Client: How does this starting design, a 94-residue minibinder, sit on its target, an anti-sigma factor antagonist from Chloroflexota?

Target: MEMKTRVVGDVHILEIAGRFDTNTVPPVAAWLEQVTAAPKARVLVNLAETTFVDSTALATLVQALKRCQQVQGDLCVCSLRRPVYMIFELTRLDKAFNIFVDEEHALQSLNS

Starting binder: GFEDLMKEGRKILEKAVNVIANTDDEDLIGKVYTDAWDIGIPQRKALYKAEDEIENNGSSVAEEEAKNLRKILSKFETLSSAYLKGDKNVGFLL

In silico complex, binder last:
């Protein structure tokens, strides 16, 4: 698993490559806790290179979404590969997150 | 099978409702939600299979299974919505 972080405007972007699961969650969770502590935190999680997610990874994202909402911010997800999208659909978390086809559409939503 | 899947689902739902209603321990709450999502995967796969059987063959067994799966999955969806809102009033799901 490789994670890359960057900032576009006021949006913190996280890219996760490879498996996002119980074994790889800790550094991701630490970063999310850090950035969602700010007021009006806006986070984009780009999963374009993510090949697998499990329920622990999903819980980490849900906790980050809740923290964003508590500070009047938001967290969006983009660029899901089909196997990863199926996990979101089977858990119905596709209804909890704003999911975008790509980063450009997600940034338009977070900046509006 | 179907009966085992429903039995396990009911146990997980009962535990999740009781934990959410009675504690503010976020780690424990997170655990019961991951268990709920984990059982939801095979339950939703079973629902899709039953719906395909209904469409193709009109099976009364598949209709009954789909009905039961929709009911319990609806309860898990309500539970997930309550978690995101921080709503602890979930006892009515039992």
């Amino acid at each position: 698993m490789e994670m890359k972080t960057r900032v576009v405007g006021d949006v913190h972007i996280l890219e996760i490559a490879g498996r996002f699961d119980t074994n790889t969650v800790p550094p991701v969770a630490a970063w999310l806790e850090q950035v969602t502590a700010a007021p009006k935190a806006r986070v984009l999680v780009n999963l374009a290179e993510t090949t697998f997610v499990d329920s622990t990874a999903l819980a980490t994202l849900v906790q980050a979404l809740k923290r964003c909402q508590q500070v009047q911010g938001d967290l969006c997800v983009c660029s899901l590969r089909r196997p990863v999208y199926m996990i979101f659909e089977l858990t119905r978390l596709d209804k909890a997150f704003n999911i975008f086809v790509d980063e450009e559409h997600a940034l338009q939503s977070l900046n509006s | 099978g179907f009966e085992d899947l429903m039995k396990e689902g009911r146990k997980i739902l009962e535990k999740a409702v009781n934990v959410i209603a009675n504690t503010d321990d976020e780690d424990l709450i997170g655990k019961v939600y991951t268990d709920a999502w984990d059982i939801g995967i095979p339950q939703r796969k079973a629902l899709y299979k039953a719906e395909d059987e209904i469409e193709n063959n009109g099976s009364s067994v598949a209709e009954e299974e789909a009905k039961n799966l929709r009911k319990i999955l609806s309860k898990f969806e309500t539970l997930s919505s309550a978690y995101l809102k921080g709503d602890k009033n979930v006892g009515f799901l039992l």

Consultant: Every structure and binding outcome here is computed, and none is measured. The binder uses its second and third helices. On helix 2, Thr34 and Asp38 meet target Ser55, while Trp37 lies against target Ala59, Val62, Thr91 and Leu93. Binder Ile41, Arg44 and Lys45 gather around target Leu90. On helix 3, Glu77 forms a salt bridge with target Arg92, and binder Tyr83 and Leu84 cover target Val62. Each round is compared with the parent sequence, the best design so far.

Client: What's the binding outcome of p.Asp38Ala?

Consultant: A large predicted reduction. Binder Asp38 hydrogen-bonds to target Ser55, which alanine's methyl group cannot do, and the variant has no reliable placement on the target. That polar contact may help position helix 2.

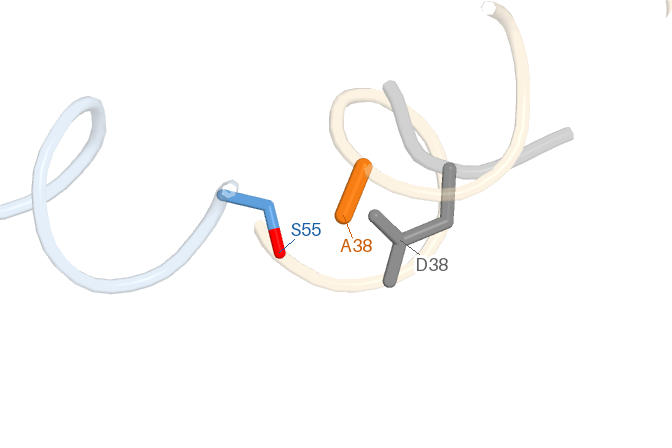
Binder p.Asp38Ala overlaid on the parent pose near target Ser55, with the old side chain gray, the new one orange and the target blue. These views use one predicted model apiece and draw its polar contacts as dashes; only those that persist from model to model count as bonds in the text.

Client: Does the p.Thr34Tyr variant outperform the parent sequence?

Consultant: No, it is predicted to underperform badly. Binder Thr34 rests against target Ser55, and with tyrosine no convincing complex emerges. A bulky ring probably needs more room than this spot offers.

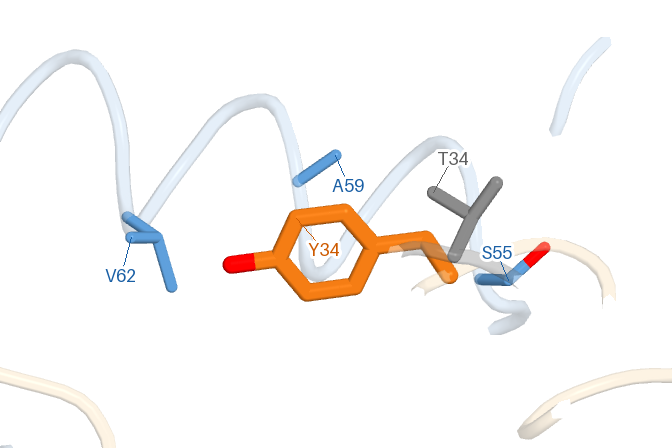
Binder p.Thr34Tyr with target Ser55, Ala59 and Val62.

Client: Does p.Arg44Tyr sacrifice binding strength?

Consultant: Yes, predicted strength drops. Binder Arg44 lies against target Leu90 and Arg92. Tyrosine removes a close pairing of positive charges, yet leaves the docking uncertain. Arginine's long, flexible chain may be worth the repulsion.

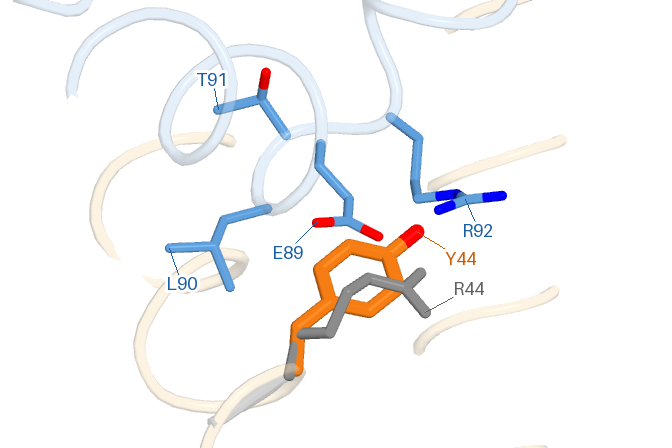
Binder p.Arg44Tyr overlaid on the parent pose, near target Leu90 and Arg92.

Client: I'm curious whether p.Tyr33Leu leaves the target bound more firmly.

Consultant: Yes, far more firmly in the prediction, and this becomes the parent sequence. Neither residue at this helix 2 position keeps steady contact with the target. Elsewhere, binder Glu26 gains backbone and side-chain hydrogen bonds to target Gln63, which binder Tyr83 now also touches, while binder Glu77 loses its salt bridge. Leucine may change how the binder's helices settle, but no direct contact explains the gain.

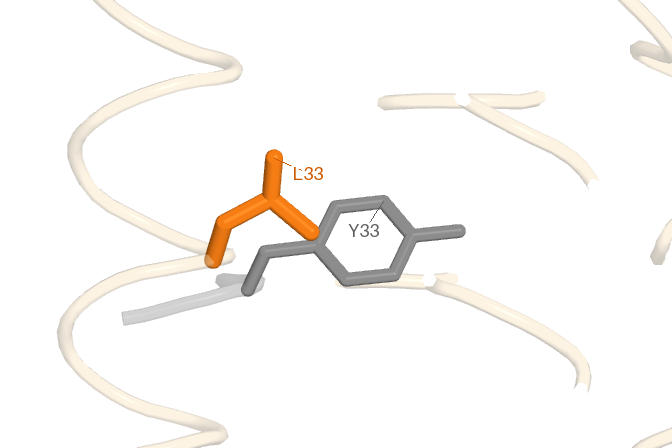
Binder p.Tyr33Leu, with no target residue near enough to draw.

Client: With Leu33 in place, would the binder bind better or worse after p.Tyr83Met?

Consultant: Far worse, as modelled. Binder Tyr83 spreads over target Val62, Gln63 and Lys66. Methionine keeps the Val62 and Lys66 contacts, including a backbone hydrogen bond to the latter, but misses Gln63. Binder Glu26 also loses its side-chain bond to that glutamine. The broad ring seems to support this whole patch.

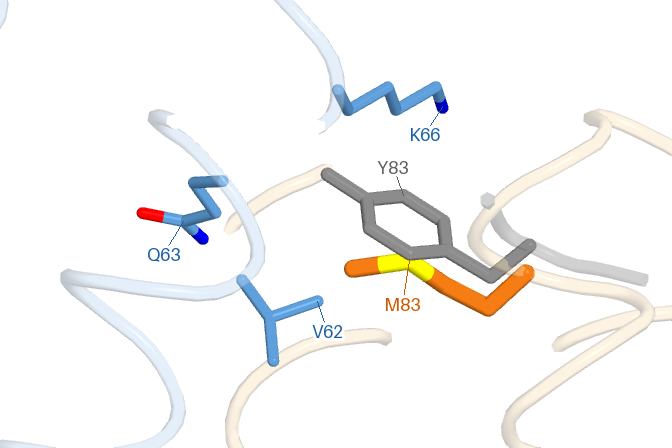
Binder p.Tyr83Met with target Val62, Gln63 and Lys66.

Client: What does p.Glu77Val do to binding?

Consultant: It brings a large predicted reduction. Even without its salt bridge, binder Glu77 leans on target Arg92, whereas the valine variant cannot be placed with confidence. Valine is shorter, uncharged and less suited to a helix, and any of these could matter.

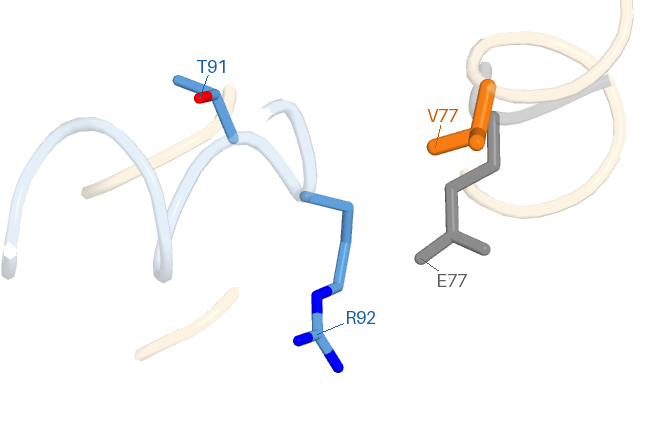
Binder p.Glu77Val overlaid on the parent pose, near target Thr91 and Arg92.

Client: Does p.Tyr48Trp outperform the parent sequence at binding?

Consultant: No, it is expected to fall far short. In the parent sequence, Tyr48 on helix 2 hydrogen-bonds to target Glu89. Tryptophan makes no lasting target contact, and the return of binder Glu77's salt bridge does not compensate. Tyrosine's size and hydroxyl probably suit this position better.

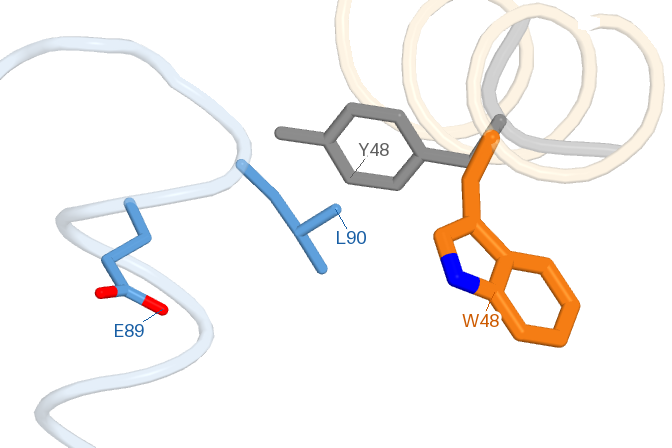
Binder p.Tyr48Trp with target Glu89 and Leu90.

Client: Does p.Leu84Tyr sacrifice binding strength?

Consultant: Yes, much of the predicted strength goes. Binder Leu84 nestles against target Val62, Leu65 and Lys66. Tyrosine keeps only Leu65 of these and reaches target Ala96, while binder Tyr83 loses its backbone bond to target Lys66. The rigid ring apparently cannot occupy leucine's niche.

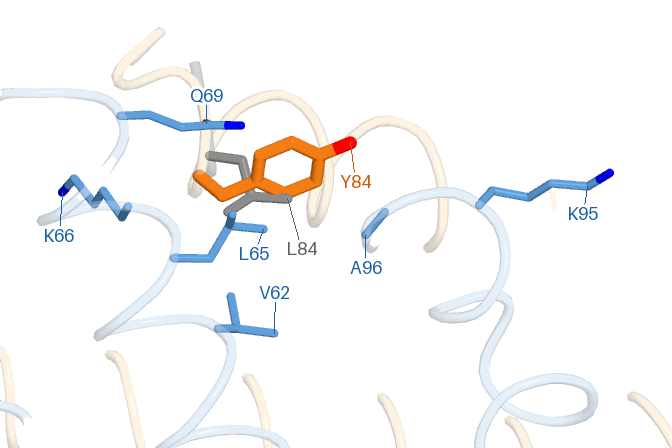
Binder p.Leu84Tyr with target Val62, Leu65, Lys66 and Ala96.

Client: I wonder whether p.Arg44Leu holds the target more firmly.

Consultant: No, far less firmly, by prediction. Binder Arg44 now hydrogen-bonds to the backbone of target Leu90, besides touching that residue and target Arg92. Leucine retains only the packing against Leu90. As with tyrosine, relieving the charge repulsion seems not to repay the loss of arginine's reach and hydrogen bonding.

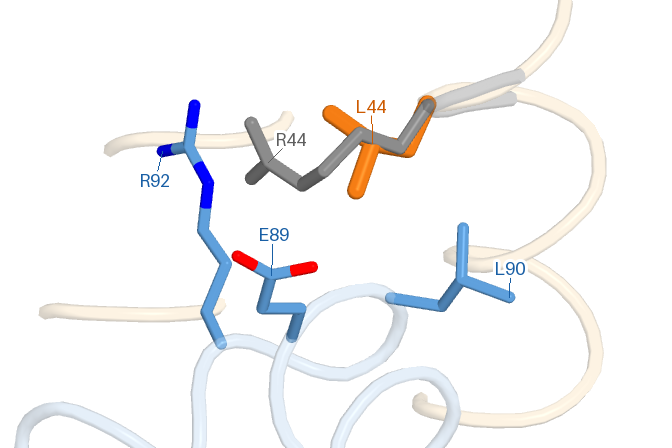
Binder p.Arg44Leu with target Glu89, Leu90 and Arg92.

Client: Would binding be better or worse after p.Asp38Ala, now that the binder carries Leu33?

Consultant: Far worse again in the prediction. The side-chain hydrogen bond to target Ser55 is removed, and no dependable pose results. The same outcome in both backgrounds suggests that binder Asp38 is an anchor.

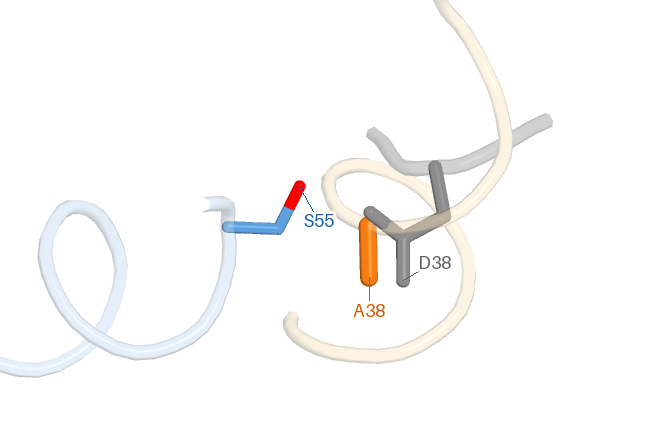
Binder p.Asp38Ala overlaid on the parent pose, beside target Ser55.

Client: What's the outcome of p.Leu84Asp?

Consultant: A steep reduction in computed binding. Binder Leu84 covers target Val62, Leu65 and Lys66, but the aspartate variant finds no clear seat. Despite the nearby lysine, pressing a charge against this largely nonpolar patch is probably costly.

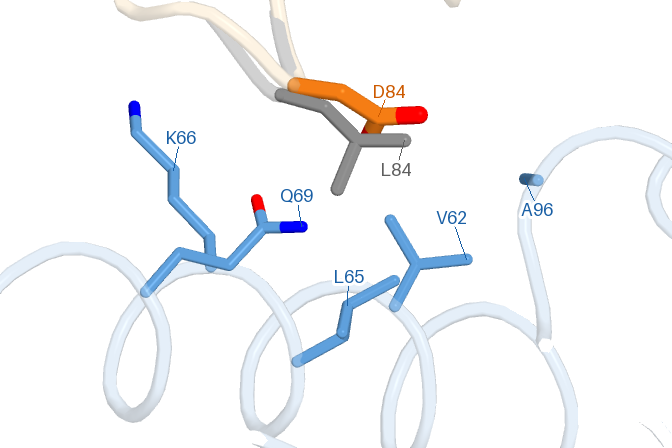
Binder p.Leu84Asp overlaid on the parent pose, near target Val62, Leu65 and Lys66.

Client: Does p.Leu84Met outperform the parent sequence?

Consultant: No, its predicted binding is far poorer. Methionine keeps target Val62 and adds Ala96, but gives up Leu65 and Lys66. Taken with tyrosine and aspartate, this suggests that the site needs leucine's branched shape as well as its hydrophobicity.

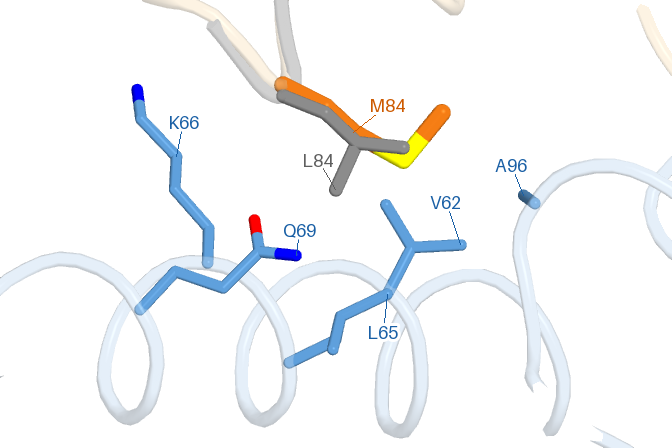
Binder p.Leu84Met with target Val62, Leu65, Lys66 and Ala96.

Client: Does p.Tyr48Ala cost binding strength?

Consultant: Yes, the expected loss is large. Alanine cannot reproduce binder Tyr48's hydrogen bond to target Glu89, and the arrangement of the complex becomes uncertain. Both a larger and a smaller replacement fare poorly, which points to a specific fit for tyrosine.

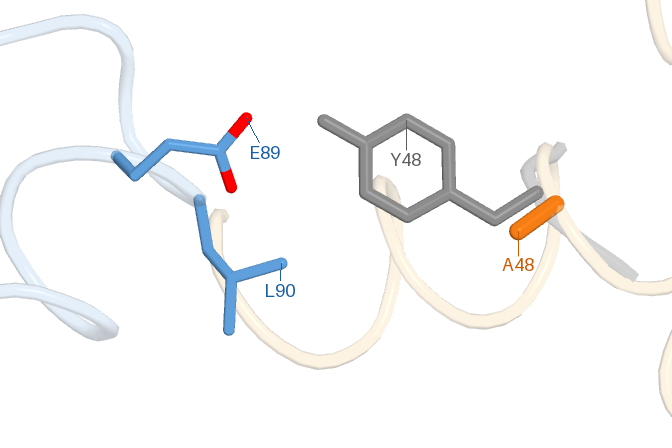
Binder p.Tyr48Ala overlaid on the parent pose, near target Glu89 and Leu90.

Client: I'm curious whether p.Ile41Phe gives a firmer hold.

Consultant: No, the modelled hold is less firm. Phenylalanine keeps binder Ile41's contacts with target Leu90 and Thr91 and adds Ile87. Binder Thr34 also gains target Thr56, and binder Asp38 a backbone bond to target Ser55. However, binder Arg44 and Lys45 stop packing against target Arg92 and Leu90, respectively. The extra bulk may unseat these neighbours.

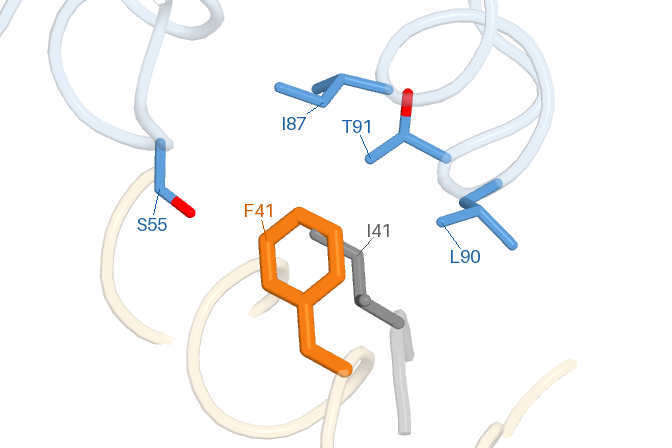
Binder p.Ile41Phe with target Ser55, Ile87, Leu90 and Thr91.

Client: Would the binder do better or worse after p.Tyr83Glu?

Consultant: Far worse, according to the prediction. Glutamate forms a salt bridge with target Lys66 but abandons the ring's packing across target Val62, Gln63 and Lys66. The binder shifts, and its Glu26 loses its hydrogen bonds to target Gln63. A charge pair seems a poor substitute for aromatic coverage here.

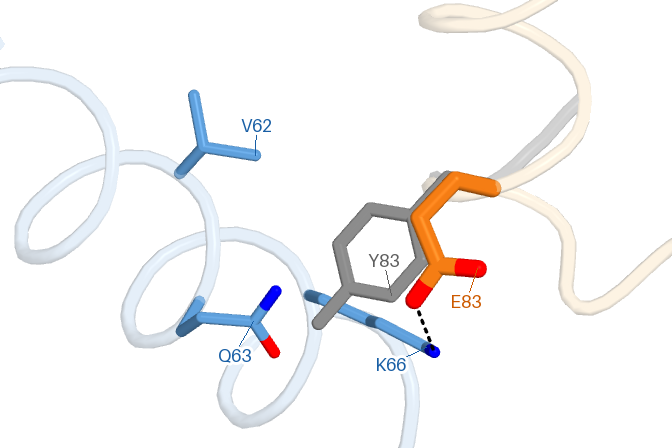
Binder p.Tyr83Glu with target Val62, Gln63 and Lys66.

Client: What's the binding outcome of p.Glu26Gln?

Consultant: A predicted reduction. This helix 2 residue keeps its backbone hydrogen bond to target Gln63 but loses the side-chain bond. A charged carboxylate is probably a better acceptor for the target's amide than neutral glutamine is.

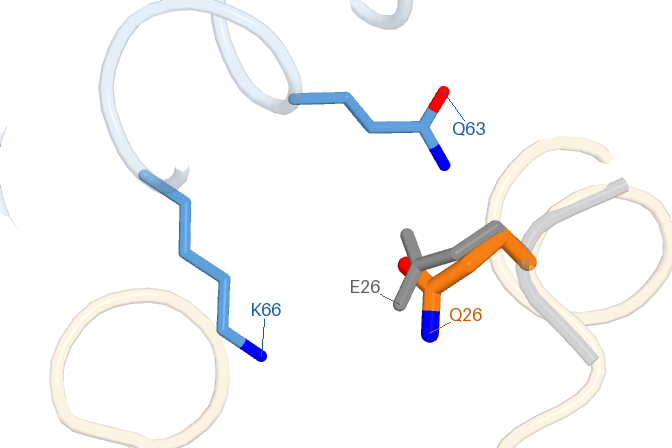
Binder p.Glu26Gln with target Gln63 and Lys66.

Client: Does p.Ile41His outperform the parent sequence?

Consultant: No, it trails by a wide predicted margin. Histidine loses isoleucine's hold on target Leu90 and Thr91 and finds no stable partner. Binder Arg44 and Lys45 lose packing as they do with phenylalanine, although binder Thr34 gains contacts with target Ser55 and Thr56. A ring appears awkward here, and a polar one more so.

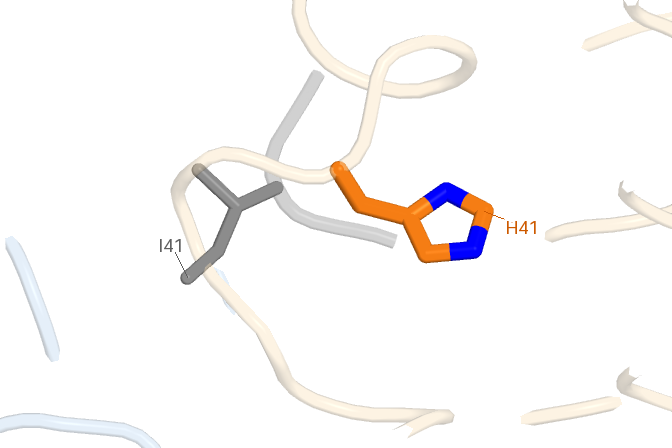
Binder p.Ile41His with the parent overlaid on the new pose and no target residue near enough to draw.

Client: Does p.Trp37Phe sacrifice binding strength?

Consultant: No, predicted strength improves, and this replacement joins Leu33 in the parent sequence. Phenylalanine keeps tryptophan's contacts with target Leu58, Ala59, Val62, Thr91 and Leu93, and adds Ser55. Binder Thr34 reaches target Thr56, binder Asp38 adds a backbone bond to target Ser55, and binder Glu77 regains its salt bridge, though binder Tyr83 loses its backbone bond to target Lys66. The smaller ring may let helix 2 sit closer.

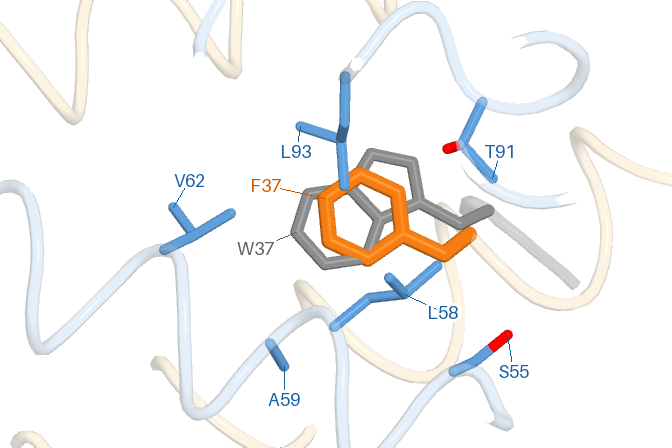
Binder p.Trp37Phe with target Ser55, Leu58, Ala59, Val62, Thr91 and Leu93.

Client: I wonder whether p.Thr34Ser leaves the target bound more firmly than this parent sequence does.

Consultant: No, about as firmly in the prediction, so Thr34 stays. Serine trades threonine's packing against target Ser55 and Thr56 for hydrogen bonds to both, while binder Asp38 loses its backbone bond to target Ser55. The gains and losses seem to cancel.

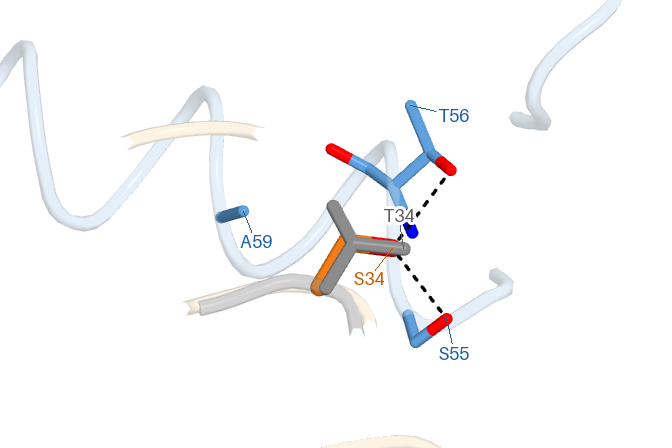
Binder p.Thr34Ser with target Ser55, Thr56 and Ala59.

Client: Which design ranks best overall?

Consultant: The one carrying p.Tyr33Leu and p.Trp37Phe. It is predicted to bind far better than the start, with a confidently modelled interface.

Its sequence: GFEDLMKEGRKILEKAVNVIANTDDEDLIGKVLTDAFDIGIPQRKALYKAEDEIENNGSSVAEEEAKNLRKILSKFETLSSAYLKGDKNVGFLL

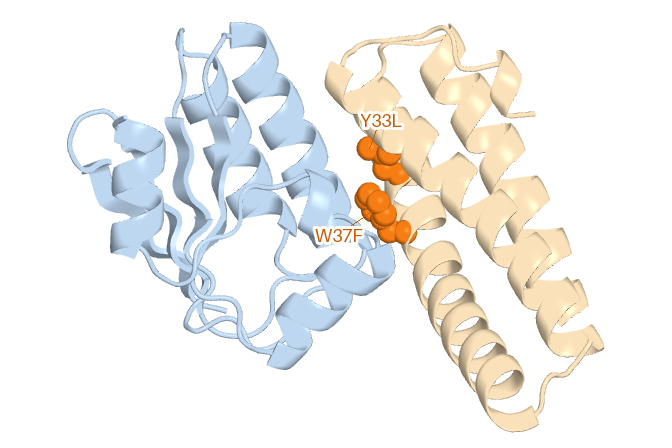
The final complex, with the target pale blue, the binder pale orange and the side chains that differ from the start as orange spheres.

Client: What does this target want from a binder?

Consultant: The predictions favor closely fitted hydrophobic side chains at the centre. Binder Phe37 supplies a modest ring against target Leu58, Val62 and Leu93, and binder Tyr83 spans target Val62, Gln63 and Lys66. Branched aliphatic residues suit the other patches, with binder Ile41 on target Leu90 and Thr91, and binder Leu84 on target Val62 and Leu65.

Around these, they favor polar partners: binder Glu26 for target Gln63, binder Asp38 for target Ser55, binder Arg44 for the backbone of target Leu90, and binder Glu77 for target Arg92. Binder Tyr48 is worth keeping too, and rests on target Leu90 in the final design. Binder position 34 accepts threonine or serine, and position 33 does better with leucine than tyrosine despite making no steady target contact.

The predictions disfavor rings at binder positions 34, 41, 44 and 84, acids or methionine at 83 and 84, and removal of the polar partners, even where that relieves a repulsion between like charges.